Researcher: The target is a PPC domain-containing protein from Bacillota: MQRLFFTISATESEIISCKDSYLQKQFDKYTFQSYDDYIVKNIKYDHFRAARSICAAAKGGTMEYRRFDNTIIARIDKGEEILEQVKAIALQENIKLASVQALGAVNHFIAGVFKTDEKKYYSNTFDGSFEIVSLTGTINTMNDEFYCHLHMSAGDDKGHVFGGHLNEATVSATCEMVIQIIGGKVDRYFDEEIGLNLFRF

The starting nanobody, numbered sequentially along its chain, is: EVQLVESGGGLVQPGGSLRLSCAASGRTSGIHIMGWFRQAPGQEREFVALIGWSRGKTDYSDSAKGRFTISRDNAKNTVYLQMNSLKPEDTGVYFCAANLSYFPNFGYWGQGTQVTVSS

Co-folded model of the target and the binder:
């Protein structure tokens, strides 16, 4: 439902221009111009989070999470993309190494499989109504850049289950996520023999 | 989808220099690493260099260290490979590749640009 915004035309303009990755790119370039903007000027991630709150309010929800020592419990809301929210949490909390698990509902996802003999990744796009049966993976680094490796399986209304290496997933109702932070760092490198981004120990 | 287009290849004498460019277009927001690979006839493709998109950290193969420099222009979504002191062994097709922060490998590749170092 509609959130209370006391800035009139600017807030409505930001809501109207709310597009998934386009809005994120625009807010990375500009300071916020909403009620939350002047509150979050001193916190880099808060201004990004405020922009997503405006967009999520237009679409019906806003991702929230709470940290308990090394455990994060998150609620990803309708219309939000799961990998973007994992990245946002990881950057906000400066996570270098973690495990991820989740369940929920999605109406769109892209998942696939790496065929080792061909060294090629094959993906499929799924649109419809799906229940997340499992979502598991890790947060790591690769060449000091954020990296996540998630697999997901989801069932349709006839009991068919589809899945693989997850590329994107849009939440249709809610997603309940647990992130277990592990102290330390395990970097990745591209292994040419296997053809994959592997852990480097 | 991401499209990668290489340019700057050509014929050069040993000891010479070339500058390769790779322009990325399409859904580029997930790119976290760009790299260069090469393949000589009858050989397997091999790593040359990579650069991190946000932090700019570089990495090089042993054969490229000291002679090649990878750089980026984020505003143009473009990565460059400056190749100096070229040797006949550097001859091959040079491919640009993009690694995405959620993808299992270098998921997108250019068509390649030929580099020939002839004595």
């Amino acid at each position: 439902m509609q959130r209370l915004f006391f800035t009139i035309s600017a807030t409505e303009s930001e809501i109207i221009s709310c597009k998934d990755s386009y809005l994120q790119k625009q807010f990375d370039k500009y300071t916020f111009q909403s009620y939350d903007d002047y509150i979050v000027k001193n916190i880099k991630y808060d201004h990004f989070r405020a922009a997503r709150s405006i967009c999520a309010a237009a679409k019906g929800g806003t991702m929230e999470y709470r940290r308990f020592d090394n455990t994060i419990i998150a609620r990803i809301d309708k219309g939000e993309e799961i990998l973007e929210q994992v990245k946002a949490i990881a950057l906000q909390e400066n996570i270098k190494l973690a495990s991820v698990q989740a369940l929920g509902a999605v109406n769109h996802f892209i998942a696939g499989v790496f065929k080792t003999d061909e060294k090629k990744y094959y993906s499929n796009t799924f649109d419809g109504s799906f229940e997340i049966v499992s979502l598991t993976g890790t947060i790591n680094t690769m060449n000091d850049e954020f990296y996540c490796h998630l697999h997901m399986s989801a069932g349709d209304d006839k009991g068919h289950v589809f899945g693989g290496h997850l590329n994107e997933a849009t939440v249709s109702a809610t997603c309940e996520m647990v992130i277990q932070i592990i102290g330390g760092k395990v970097d990745r490198y591209f292994d040419e023999e296997i053809g994959l981004n592997l852990f480097r120990f | 989808e991401v499209q990668l287009v290489e340019s700057g290849g050509g014929l050069v004498q040993p000891g010479g220099s070339l500058r390769l460019s790779c322009a990325a277009s399409g859904r580029t927001s997930g790119i976290h690493i760009m790299g260069w690979f090469r393949q000589a006839p009858g050989q397997e493709r091999e790593f040359v260099a990579l650069i991190g998109w946000s932090r700019g950290k570089t990495d090089y193969s042993d054969s490229a260290k000291g002679r090649f420099t990878i750089s980026r222009d984020n505003a143009k979504n473009t990565v460059y490979l400056q190749m100096n002191s070229l040797k006949p062994e550097d001859t091959g097709v040079y491919f640009c590749a993009a690694n995405l922060s959620y993808f299992p490998n270098f998921g997108y590749w250019g068509q390649g640009t030929q580099v020939t170092v002839s004595s």

Modeller: All structures and binding outcomes here are computed predictions rather than experimental measurements.

Researcher: The first trial changes the binder's Leu100 to Val and Ser101 to Gly. Leu100 grazes target Tyr147, while Ser101 rests on Phe146 and pairs backbones with Cys148.

Modeller: This is expected to hurt badly. Neither new residue holds a steady contact, and glycine may leave the CDR3 loop too flexible.

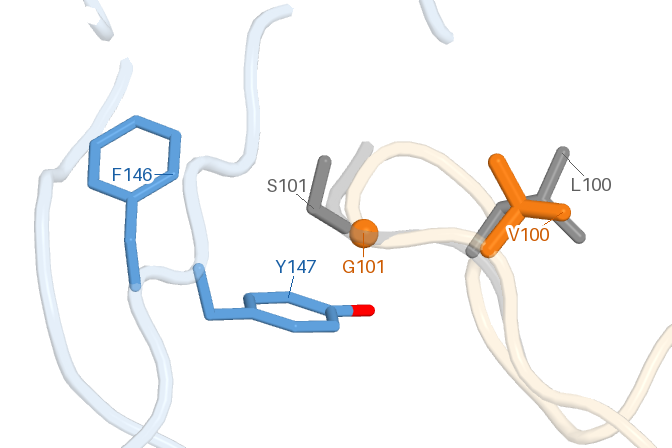
Leu100 to Val and Ser101 to Gly near Phe146 and Tyr147, with old side chains gray, new ones orange and target residues blue. The close-ups each come from a single predicted structure, whose polar contacts are dashed; the discussion ignores those that don't recur across predictions.

Researcher: What about Arg55 to Asp, Lys57 to Arg, Pro104 to Asn and Phe106 to Ile? The first two contact target Asp144, Pro104 sits against Tyr121 and His165, and Phe106 against Phe190.

Modeller: Together they are expected to hurt severely, and no reliable pose emerges. Aspartate could repel target Asp144, and losing proline could loosen CDR3.

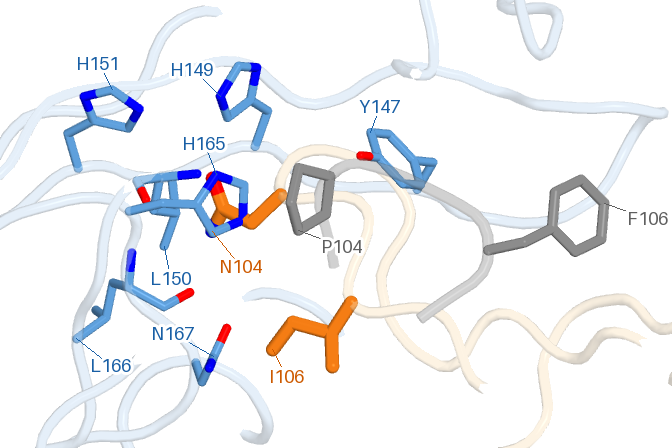
Pro104 to Asn and Phe106 to Ile, overlaid on the earlier pose, near target Tyr147, His165 and Asn167.

Researcher: Next come Arg55 to Gly and Ser101 to Leu. Arg55 contacts target Asp144 and Glu145, close to the like-charged Lys96; Ser101 touches Phe146 and Cys148.

Modeller: These are expected to help, and both enter the template. Gly55 keeps the backbone bond to Glu145, Leu101 reaches Lys87, and binder Tyr102 gains hydrogen bonds to Leu83 and Glu84. Closer engagement of that target helix may explain the gain, though neither change is isolated.

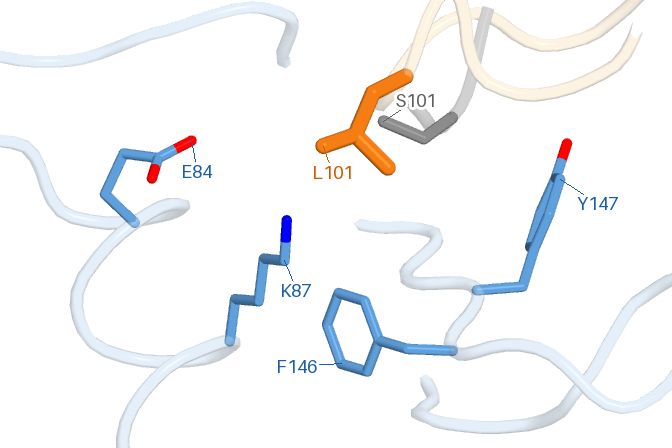
Ser101 to Leu beside target Glu84, Lys87 and Phe146.

Researcher: And Leu101 to Ala with Asn105 to Ile? Leu101 leans on target Lys87; Asn105 touches Phe190 and Leu196 and hydrogen-bonds to Gly195's backbone.

Modeller: I expect that to hurt greatly. The binder's placement becomes uncertain, perhaps because alanine is too short to reach the helix and isoleucine has no polar tip.

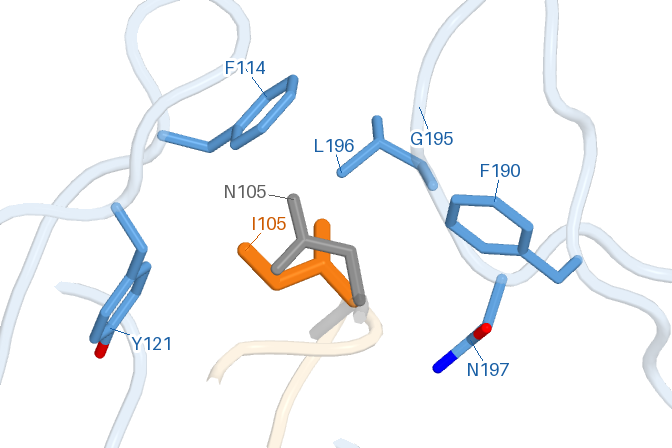
Asn105 to Ile near target Phe190, Gly195 and Leu196.

Researcher: Take Thr58 to Met and Tyr102 to Lys. Thr58 only brushes target Asn143. Tyr102 lies against Leu83, Glu84 and Cys148, hydrogen-bonding to the first two.

Modeller: The pair is expected to hurt considerably. Met58 stays peripheral, while Lys102 keeps backbone bonds to His165 and Asn167 but loses the helix. The site probably suits a hydroxyl-tipped ring better than a flexible charged chain.

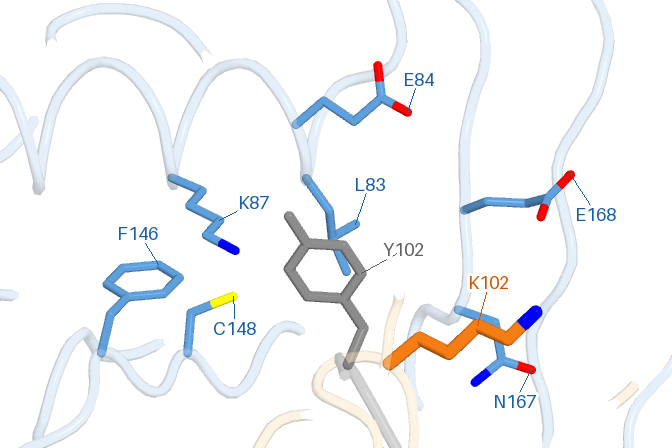
Tyr102 to Lys among target Leu83, Glu84, Cys148 and Asn167.

Researcher: Suppose we change Tyr102 to Leu, Phe103 to Trp, Pro104 to Gln and Asn105 to Asp. This stretch runs from target Leu83 past Tyr121 and His165 to Phe190.

Modeller: That is expected to hurt heavily, leaving no dependable pose. Removing the tyrosine's hydroxyl and the proline's rigidity together may undo the loop's fit.

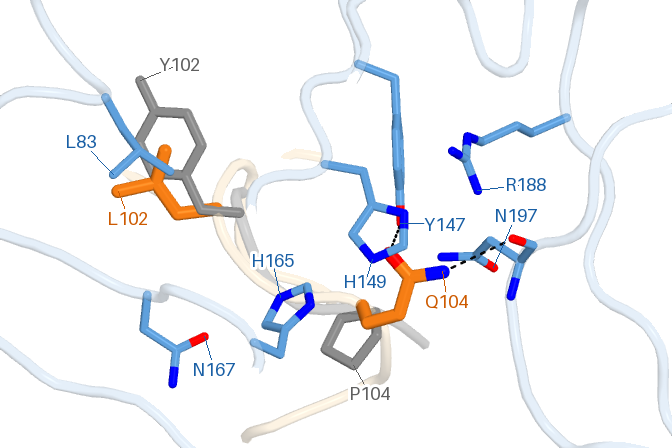
Tyr102 to Leu and Pro104 to Gln near target Leu83, His165 and Asn197.

Researcher: In CDR2, what of Leu50 to Gly and Gly52 to Leu? Leu50 rests on target Asn143, and Gly52 skims Asn143 and Glu145.

Modeller: Expect these to hurt a great deal. No convincing complex forms; plausibly one change leaves a hollow while the other adds bulk where there is little room.

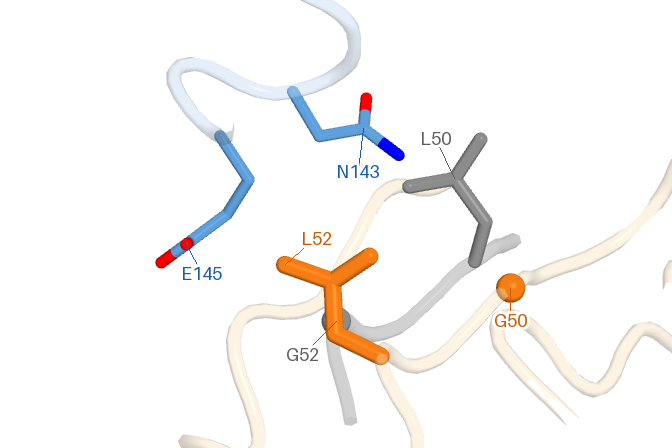
Leu50 to Gly and Gly52 to Leu beside target Asn143 and Glu145.

Researcher: Consider Lys57 to Ile, Asp59 to Ala, Asn99 to His and Tyr102 to Val. Lys57 forms a salt bridge with target Asp144, Asp59 grazes Asn143, Asn99 hydrogen-bonds to Asn197, and Tyr102 holds the helix.

Modeller: The set is expected to hurt sharply, and the pose is unresolved. Isoleucine cannot form the salt bridge and valine probably cannot reach the helix, but their effects are inseparable here.

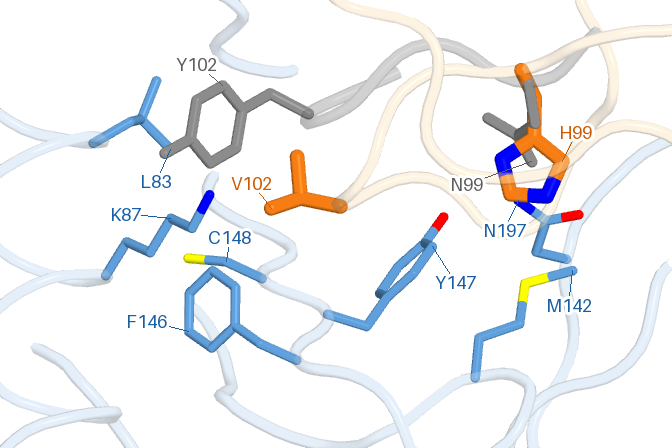
Asn99 to His and Tyr102 to Val, overlaid on the earlier pose, near target Leu83, Cys148 and Asn197.

Researcher: How about Phe103 to Leu and Asn105 to Leu? Phe103 lies against target Tyr121 and Asn167, and Asn105 contacts Phe190, Gly195 and Leu196.

Modeller: They are expected to hurt substantially. Leu103 keeps Tyr121 but not Asn167, Leu105 settles against Phe114 and Leu196, and binder Tyr102 loses its backbone bond to Asn167. These modest shifts don't readily explain so large a drop.

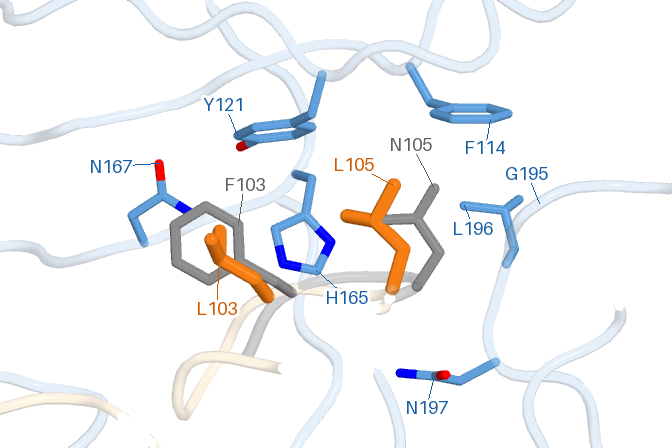
Phe103 to Leu and Asn105 to Leu near target Phe114, Tyr121, Asn167 and Leu196.

Researcher: Now Ile33 to Trp and Leu101 to Trp. Ile33 touches target Met142, and Leu101 touches Lys87.

Modeller: This is expected to hurt markedly. Both tryptophans touch more of the target, with Trp101 spreading over Leu83, Glu84, Lys87, Phe146 and Cys148. But the pose shifts and binder Tyr102 loses its hydrogen bonds to the helix, suggesting that the added bulk displaces a better interaction.

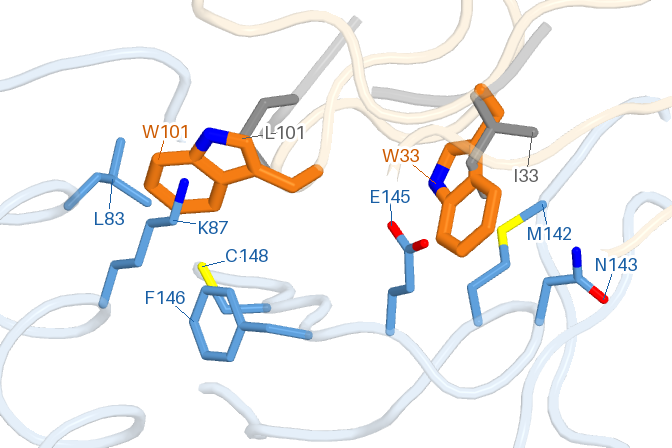
Ile33 to Trp and Leu101 to Trp near target Leu83, Lys87, Met142 and Phe146.

Researcher: Another trial combines Ile33 to Gln, Gly55 to Arg, Asn99 to Ser and Phe106 to Met. Their present target partners are Met142, Glu145, Asn197 and Phe190, respectively.

Modeller: The combination is expected to help and becomes the template. Gln33 hydrogen-bonds to Met142's backbone and Asn143, and the restored Arg55 lies against Asp144 and Glu145 despite nearby Lys96. Ser99 has no stable partner, Met106 keeps Phe190, and binder Asp59 gains a salt bridge to Arg200. The new polar contacts may outweigh binder Asn105's lost bond to Gly195.

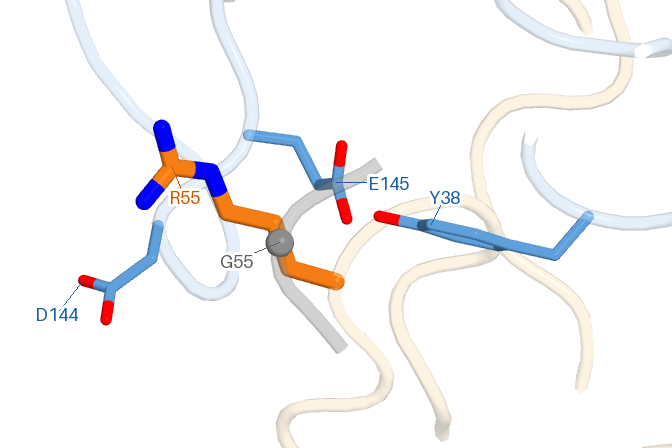
Gly55 to Arg beside target Asp144 and Glu145.

Researcher: What follows from Gly52 to Arg, Trp53 to Leu, Phe103 to Leu and Met106 to Phe? The first two lightly touch target Glu145, Phe103 meets Tyr121 and Asn167, and Met106 meets Phe190.

Modeller: These are expected to hurt severely, with no trustworthy pose. Position 52 may again lack room for a side chain, although Leu103 also appeared in an earlier setback.

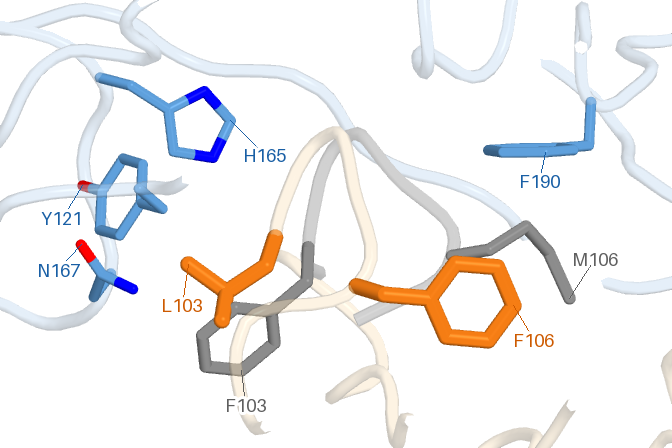
Phe103 to Leu and Met106 to Phe near target Tyr121, Asn167 and Phe190.

Researcher: And Ser54 to Thr with Phe103 to Met? Ser54 hydrogen-bonds to target Glu145 through both backbone and side chain; Phe103 contacts Tyr121 and Asn167.

Modeller: The expected effect is about neutral, so the template stays. Thr54 keeps only the backbone bond, and Met103 keeps Tyr121 and a backbone bond to Tyr147. Apparently neither the ring nor its contact with Asn167 is essential.

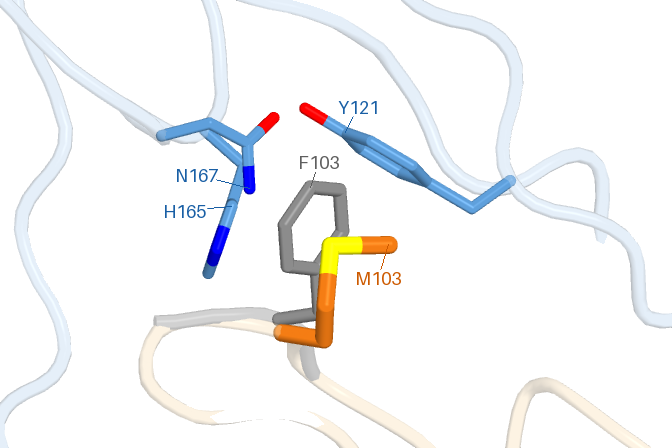
Phe103 to Met near target Tyr121, His165 and Asn167.

Researcher: In CDR1, take His32 to Asn and Gln33 to Val. His32 touches target Glu145 and Tyr147 and bonds to Phe146's backbone; Gln33 hydrogen-bonds to Met142 and Asn143.

Modeller: Both carry forward, because together they are expected to help. Asn32 retains the Phe146 bond, and Val33 nestles against Met142 and Asn143. Binder Trp53 and Ser99 gain hydrogen bonds to Glu145 and Asn197, and Leu101 reaches Phe146. Smaller side chains may let the neighbouring loops seat better.

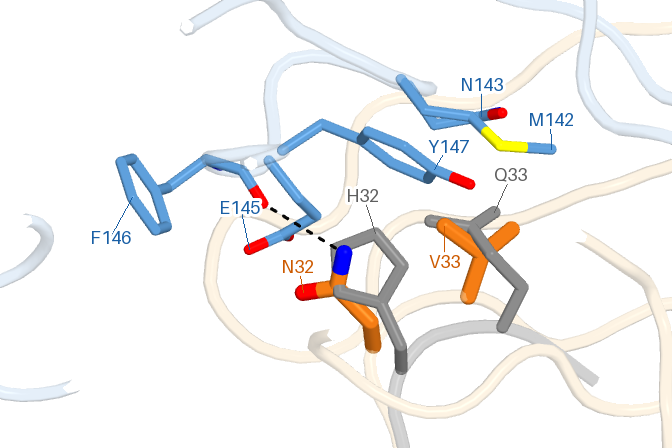
His32 to Asn and Gln33 to Val near target Met142, Asn143 and Phe146.

Researcher: Then Val33 to Asp, Leu50 to Val, Asp59 to Pro and Phe103 to Ala? Val33 and Leu50 contact target Asn143, Asp59 pairs with Arg200, and Phe103 rests on Tyr121.

Modeller: I expect them to hurt greatly, and the pose is left undetermined. Likely costs include a charge against Met142, a lost salt bridge and too little side chain to cover Tyr121.

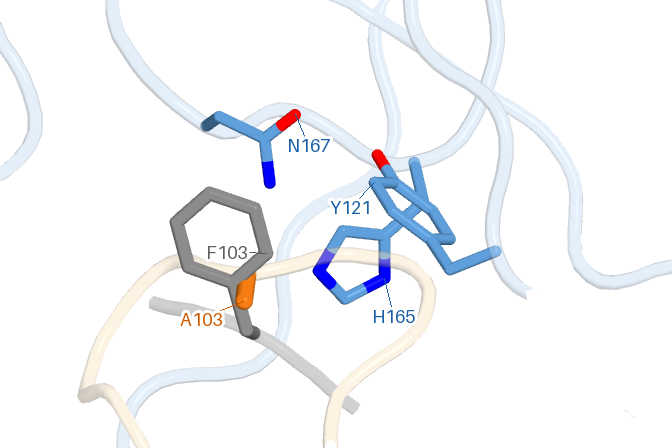
Phe103 to Ala, overlaid on the earlier pose, near target Tyr121, His165 and Asn167.

Researcher: What about Val33 to Ile and Pro104 to Phe? Val33 touches target Met142 and Asn143. Pro104 fits against Tyr121, His165 and Leu196, pairing backbones with Asn197.

Modeller: They are expected to hurt badly. Ile33 trades Asn143 for Glu145, and Phe104 adds Phe114 and His149, but binder Tyr102 loses part of its hold on the helix. Since earlier templates tolerated Ile33, replacing the compact, rigid proline is the likelier cause.

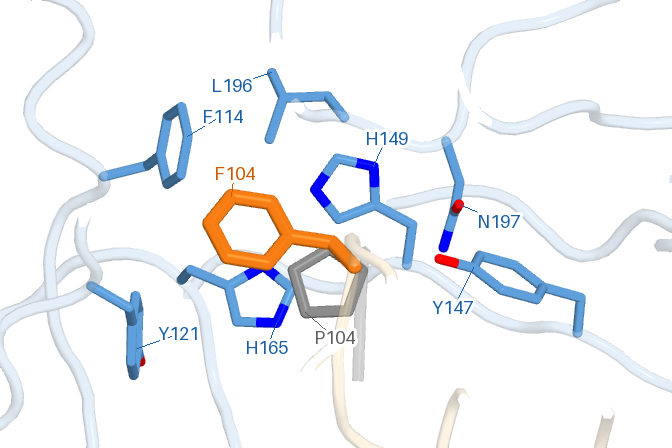
Pro104 to Phe, with the old binder overlaid on the new pose, among target Phe114, Tyr121, His149 and His165.

Researcher: And Ser99 to Pro with Met106 to Arg? Ser99 hydrogen-bonds to target Asn197, and Met106 lies against Phe190.

Modeller: This is expected to hurt heavily, and no credible pose remains. Proline may distort the base of CDR3, while arginine brings charge to a nonpolar contact.

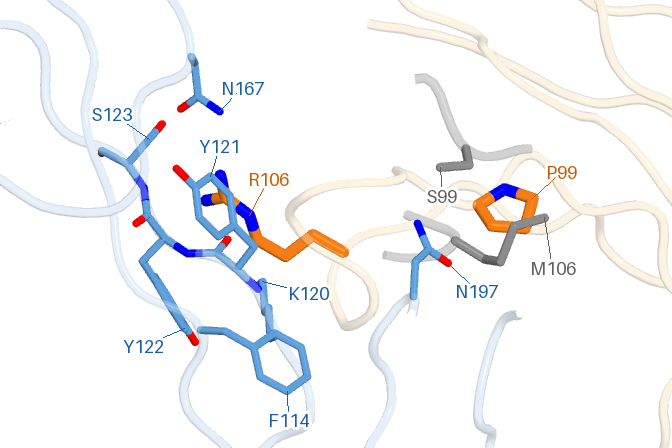
Ser99 to Pro and Met106 to Arg, overlaid on the earlier pose, near target Phe114, Tyr121 and Asn197.

Researcher: Which design is best overall?

Modeller: The template carrying His32 to Asn, Ile33 to Val, Asn99 to Ser, Ser101 to Leu and Phe106 to Met, with Arg55 restored. It has a confidently modelled interface and is predicted to bind far better than the start: EVQLVESGGGLVQPGGSLRLSCAASGRTSGINVMGWFRQAPGQEREFVALIGWSRGKTDYSDSAKGRFTISRDNAKNTVYLQMNSLKPEDTGVYFCAASLLYFPNMGYWGQGTQVTVSS

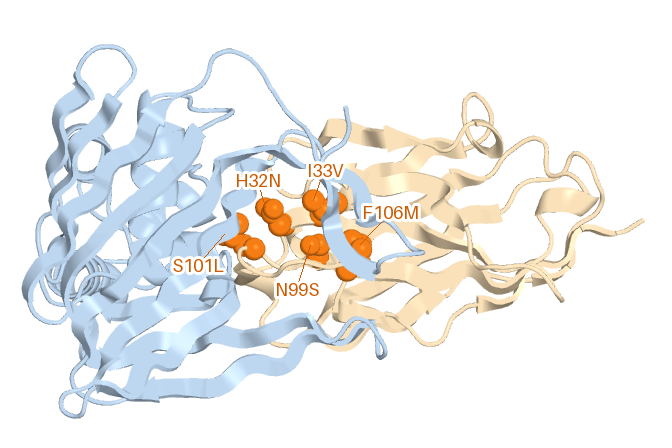
The final complex, with the target pale blue, the binder pale orange and side chains that differ from the start as orange spheres.

Researcher: What does this target want from a binder?

Modeller: Changes always came in groups, so single-position preferences are inferences. In CDR3, the predictions favor a mid-sized nonpolar residue at 101 against target Lys87 and Phe146, and tyrosine at 102 bonding to Leu83 and Glu84. They favor phenylalanine or methionine at 103 over Tyr121, with proline at 104 beside His165. Small polar residues suit 99 and 105, and a nonpolar side chain at 106 covers Phe190.

Along the target's stretch from Met142 to Phe146, they favor compact residues at binder positions 32 and 33, leucine at 50, glycine at 52 and backbone hydrogen bonds from CDR2. Lysine at 57 suits target Asp144, and aspartate at 59 suits Arg200.

They disfavor stripping the side chain from 101, replacing Tyr102 or Pro104, putting charge at 33 or 106, and adding bulk that gains contacts while pulling Tyr102 off the helix.